Side-chain replacements in a minibinder for 5-hydroxyisourate hydrolase

A tyrosine near the end of the target chain offers a binder a broad aromatic ring to rest against. The target is 5-hydroxyisourate hydrolase from Myliobatiformes, and the binder is an 86-residue design that meets it with one strand and two helices. All structures here are predicted, and every verdict on binding is computed from them rather than measured.

Target sequence: MTAPRLQHIQHHLVTSEKSNSWERDMSQSPLTTHALNTARGIPAARLAVTVSRLENEGWKEVARGVTNSDGRCPGLLTSQTFIPGIYKMKFATDEYWQSLKVASFYPYVEIVFNISDTSQKYHIALLLNPFSYTTYRGS

Starting binder: QLSIVVVVRVPPDISLEELKTIKSQTKTLKTAAKKQRRSLKTQATTTNDPEERRELEAKVAEYEQLEEHLEQVLAFFDRKIREASQ

The tyrosine is target Y136. The binder's second helix lies across it and target L36, L127 and T134, while the binder's strand pairs with the backbone of target Y133 and T135. The first helix reaches target T38, A39, G41 and N129. Each variant is made from, and compared with, the best design so far.

Following L29->M/E52->R, the target is predicted to be bound better than by the starting design. On the first helix, methionine keeps the leucine's contacts with target T38 and G41 and also reaches L36. Position 52, on the second helix, has no lasting contact before or after. The added nonpolar packing is a plausible cause, though the replacements are not tested apart. Both are carried forward.

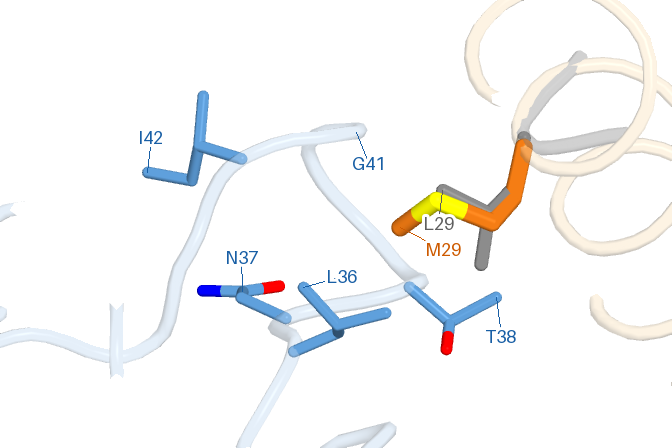
L29->M beside target L36, T38 and G41, with the old side chain gray, the new one orange and target residues blue. Throughout, dashed lines are the polar contacts of just the one model drawn; the discussion ignores those that don't recur across predictions.

The predicted effect of V8->L/R9->K is strongly unfavorable for binding. Both sit on the binder's strand. Leucine rests on target T134, which valine only grazed, and lysine preserves the backbone hydrogen bonds to target S132 and Y133 while adding contact with Y106. These contacts do not explain the loss.

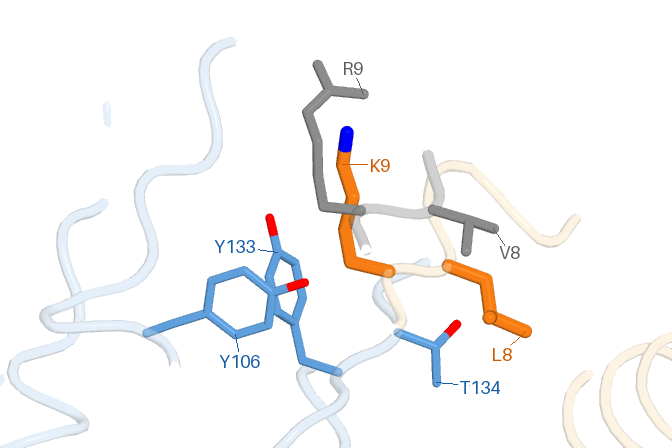
V8->L/R9->K with target Y106, Y133 and T134.

The next variant is V6->R, and it is expected to be a far looser binder. The valine, in the loop just before the strand, only brushes target T135. With arginine the binder cannot be placed reliably, so there are no new contacts to interpret.

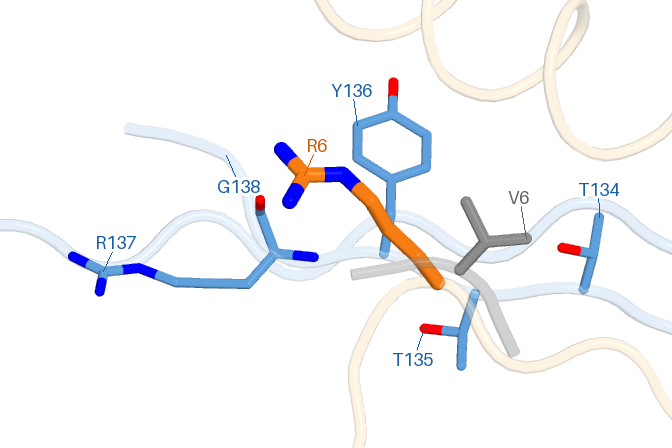
V6->R laid onto the earlier design's pose, near target T134 through G138.

The predicted effect of L66->K is much weaker binding. This second-helix leucine nestles against target L36, L127 and Y136, whereas lysine merely skims L36 and Y136. The binder shifts, and its E62 loses a salt bridge to target R72. A charged group probably suits this nonpolar patch poorly.

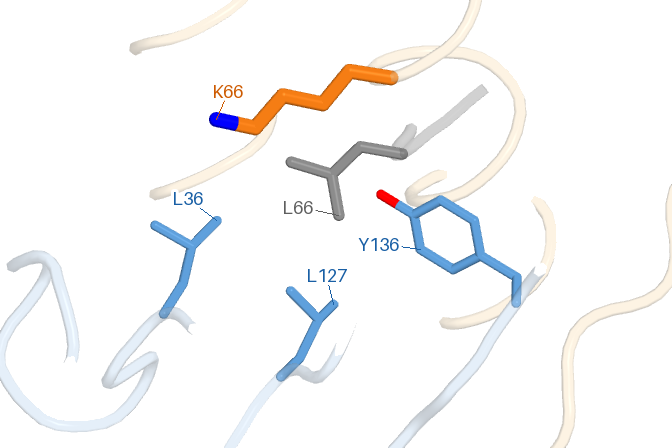
L66->K with target L36, L127 and Y136.

L66->W is expected to make a much worse binder. Tryptophan lies against target H34 and L36, giving up L127 and Y136, and binder V7 and H69 lose hydrogen bonds to target T134. The ring is hydrophobic but seems too bulky to sit where leucine does.

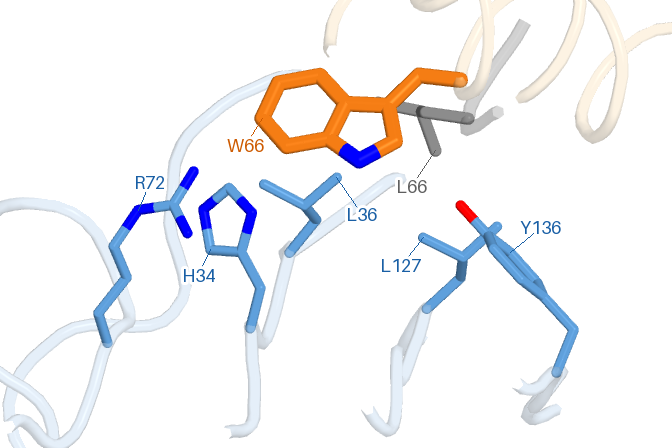
L66->W with target H34, L36, R72, L127 and Y136.

With L70->Q/F77->K, the modelled complex seems much more loosely bound. On the second helix, glutamine still meets target L127, while lysine loses the phenylalanine's faint contact with target S132. Setting a polar amide against a leucine may be costly, but either replacement could be responsible.

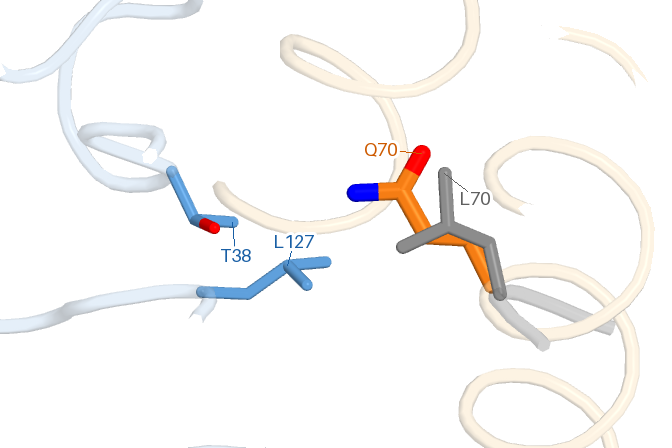
L70->Q with target T38 and L127.

Following I22->F/F77->W, the target is predicted to be bound far worse. Position 22, on the first helix, loses its light contact with target N129 and S132, and tryptophan at 77 only grazes S132, as phenylalanine did. Binder V7 and R9 lose backbone hydrogen bonds to target T134 and S132, suggesting that the added bulk disturbs the seating of the strand.

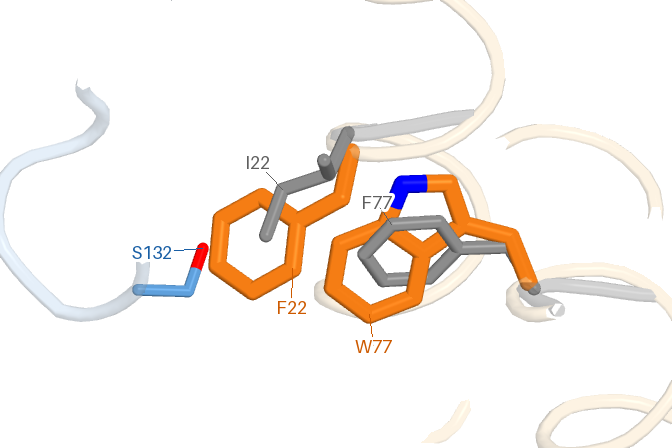
I22->F/F77->W near target S132, with the old binder laid onto the new pose.

The computed effect of L70->M is favorable for binding. Methionine rests on target L127 just as leucine did, but its surroundings adjust. Binder V6 gains packing with target T134 and Y136, and binder V8 with T134, while binder V7 and H69 lose their hydrogen bonds to T134. A flexible nonpolar side chain may let the surfaces settle together more closely. M70 is carried forward.

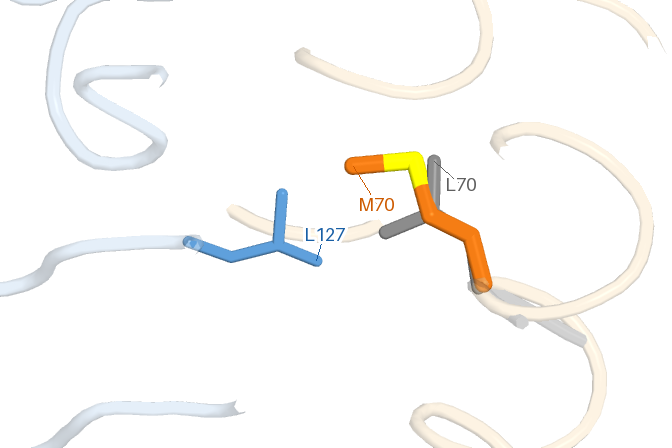
L70->M with target L127.

P11->A/E51->R comes next, and the result is a tighter predicted binder. In the loop after the strand, alanine retains the proline's packing against target F105 and F131, and its backbone adds hydrogen bonds to target Y106 and the backbone of F131. Unlike proline, alanine has a backbone NH to donate. Binder P12 now also meets target F105, and on the second helix R51 reaches target R24, where glutamate had no stable partner. The new hydrogen bonds are an attractive explanation, although neither replacement is isolated. Both are kept.

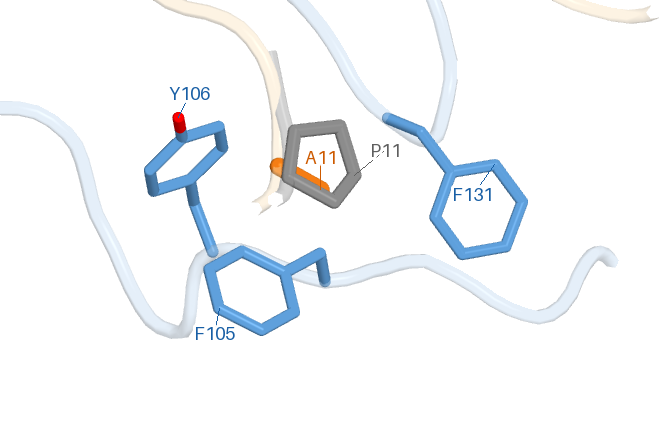
P11->A with target F105, Y106 and F131, the old binder laid onto the new pose.

The expected effect of V10->W is that binding gets much weaker. This strand valine hydrogen-bonds through its backbone to target Y106, and with tryptophan no dependable arrangement of the complex emerges. There may be too little room for so large a ring.

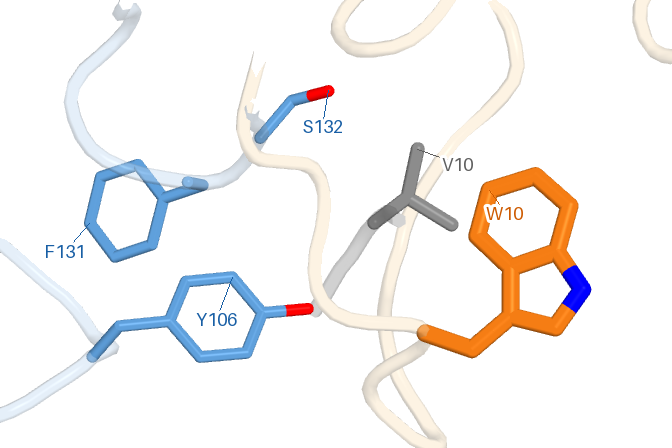
V10->W laid onto the earlier design's pose, near target Y106, F131 and S132.

V7->I/H69->K is probably a neutral change for predicted binding. On the strand, isoleucine keeps valine's backbone pairing and packing with target T135, as befits a similar beta-branched residue. On the second helix, lysine takes over histidine's contact with target Y136. Neither is adopted.

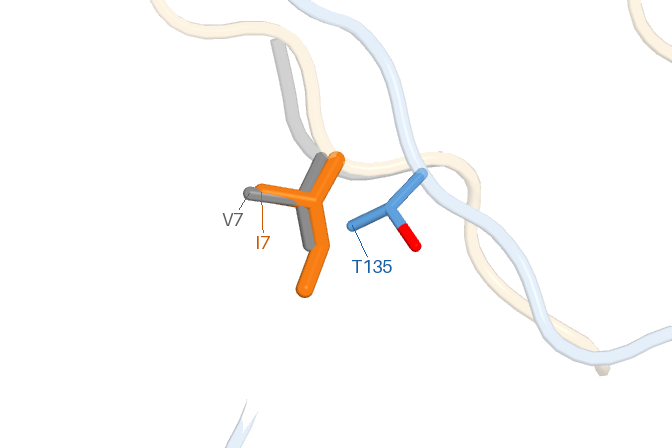
V7->I with target T135.

With P12->Y/E18->L, the modelled complex seems far more loosely bound. In the loop, tyrosine gives up most of the proline's contact with target F105. On the first helix, leucine lies against target F131, which glutamate hardly reached. Losing proline's fit or rigidity may outweigh that new contact, though the two effects cannot be separated.

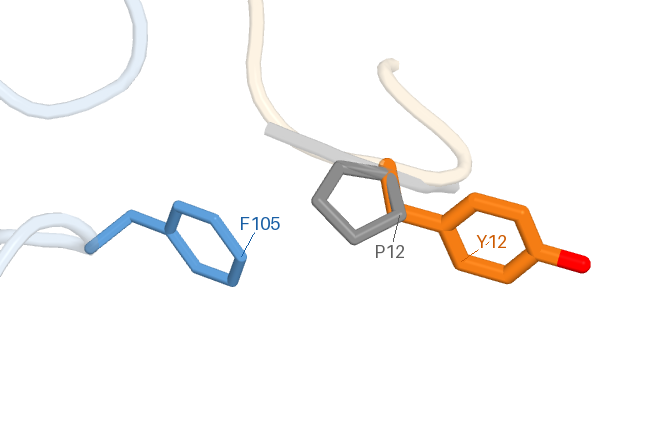
P12->Y with target F105.

Following E64->Y, the target is predicted to be bound about as well as by the best design so far. Neither side chain at this second-helix position makes lasting contact with the target, so the ring presumably has nothing to work on. The glutamate stays.

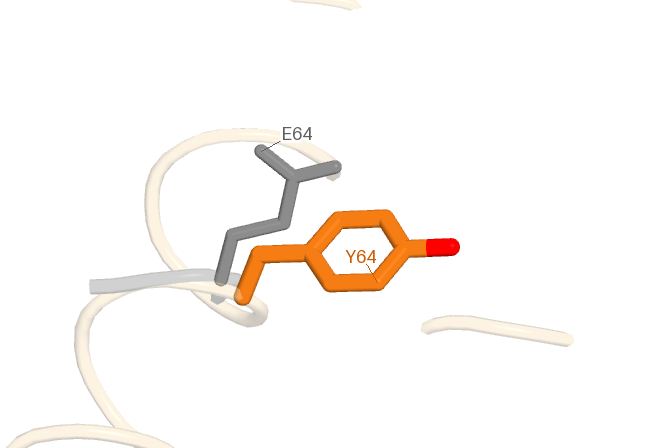
E64->Y, with no target residue near enough to be drawn.

The computed effect of K35->H/K59->N is neutral for binding. On the first helix, histidine brushes target Q10, where lysine had no steady partner. On the second, asparagine removes a positive charge from beside target R72 but scarcely contacts it. Relieving that apparent repulsion brings no net gain in this pair, which is set aside.

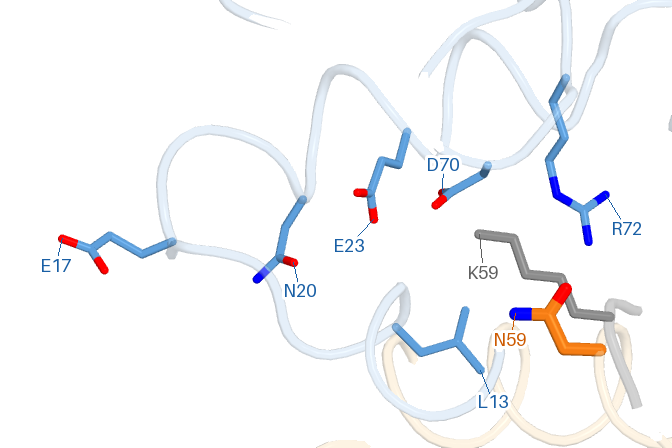
K59->N near target E17, D70 and R72.

The next variant, R51->K/K59->R, is expected to bind about as tightly as the best design so far. Position 51 loses its contact with target R24. Arginine at 59 forms salt bridges with target E17 and D70, yet also lies against the like-charged R72. Gains and losses may cancel, or all may be small. Neither replacement is kept.

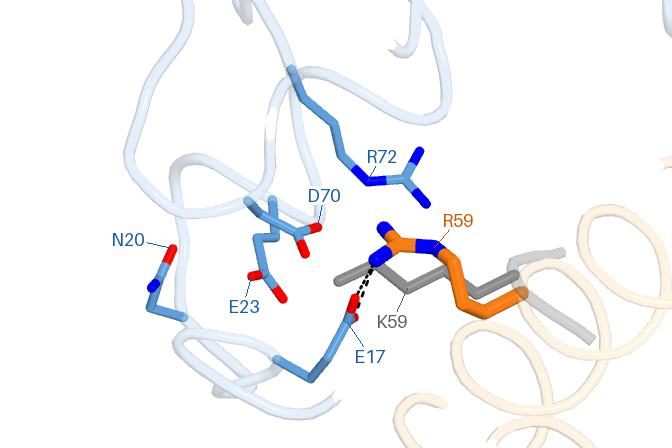
K59->R near target E17, D70 and R72.

With R51->M/L66->A, binding is predicted to get neither stronger nor weaker. Methionine lets go of target R24. Alanine loses leucine's packing with target L36, L127 and Y136 but makes a backbone hydrogen bond to Y136. Meanwhile binder M29 reaches target L36, and binder K59 forms a salt bridge with target D70, which may compensate. The variant is not adopted, but it suggests that position 66 tolerates shrinking better than charge or bulk.

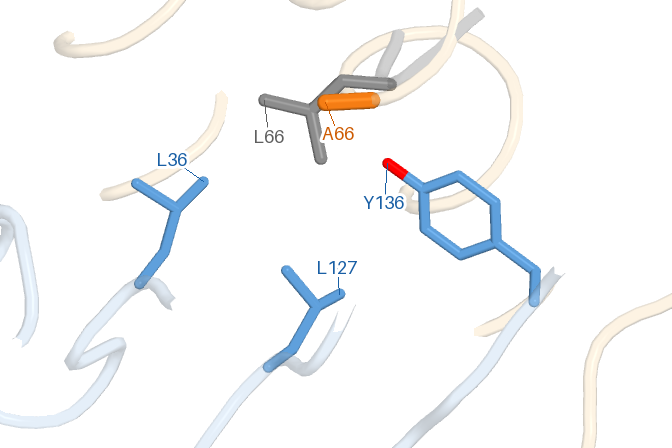
L66->A with target L36, L127 and Y136.

R9->E/L66->Y is predicted to make a much worse binder. Glutamate preserves the strand's contacts with target S132 and Y133, whereas tyrosine keeps only target L36 of leucine's three partners. This echoes the tryptophan at 66, although the charge reversal at 9 may also contribute.

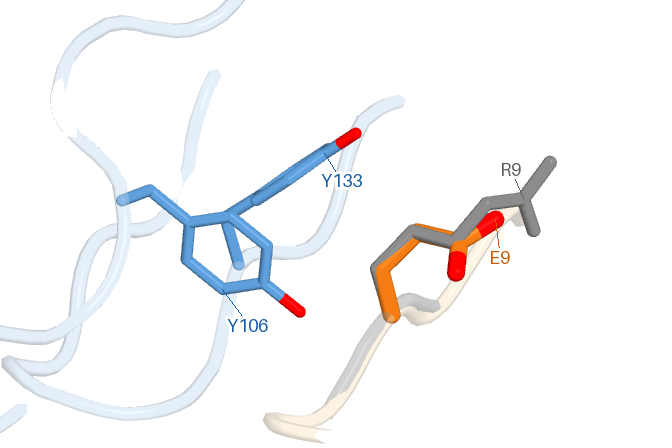
R9->E with target Y106 and Y133.

With E18->Q/M29->R, the modelled complex seems more loosely bound. On the first helix, glutamine grazes target F131 as glutamate did. Arginine keeps the packing with target T38 and G41 and adds hydrogen bonds to the backbone of T38 and A39. However, binder Q25 loses contact with target T38, and binder E62 with target H123. The new bonds may not repay the cost of drawing a charge out of water, though the arginine is not tested alone.

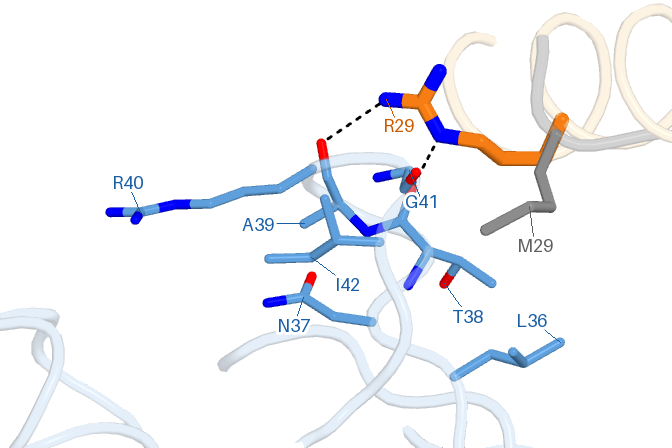
M29->R near target L36, T38, A39 and G41.

The best design overall carries P11->A/L29->M/E51->R/E52->R/L70->M. It is predicted to bind far better than the starting design, and its interface is modelled with confidence.

Final binder: QLSIVVVVRVAPDISLEELKTIKSQTKTMKTAAKKQRRSLKTQATTTNDPRRRRELEAKVAEYEQLEEHMEQVLAFFDRKIREASQ

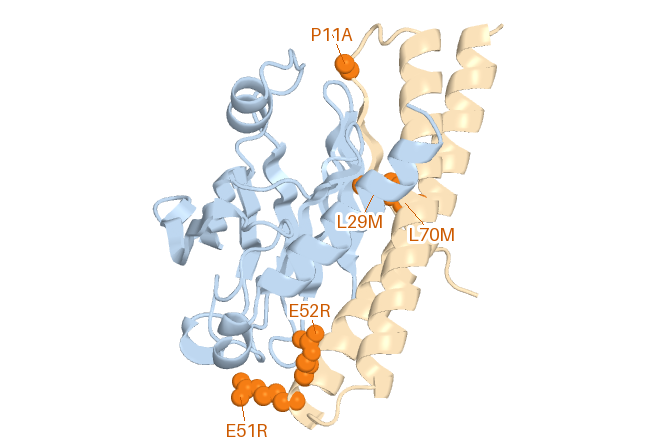
The final complex, with the target pale blue, the binder pale orange and side chains that differ from the start as orange spheres.

The predictions favor a binder whose positions 7 to 11 pair with the backbone of target T135, Y133 and F131. Valine or isoleucine serves at 7, and the best design has valines at 6, 8 and 10, arginine at 9, and A11 and P12 against target F105. On the helices, the predictions favor methionine at 70 against target L127, methionine at 29 beside target T38 and G41, and a modest nonpolar residue such as leucine at 66 over target L36, L127 and Y136. Binder Q25, E62 and Q65 supply polar contacts to target N129, R72 and S139, though none is varied.

The clearest things to avoid are lysine or a large ring at binder position 66, arginine at 6 and tryptophan at 10. Paired replacements also argue for caution with polarity at 70, charge at 29, and extra bulk at 8, 12, 22 and 77. In these models, the target rewards backbone pairing and well-fitted nonpolar side chains more than added salt bridges at the rim.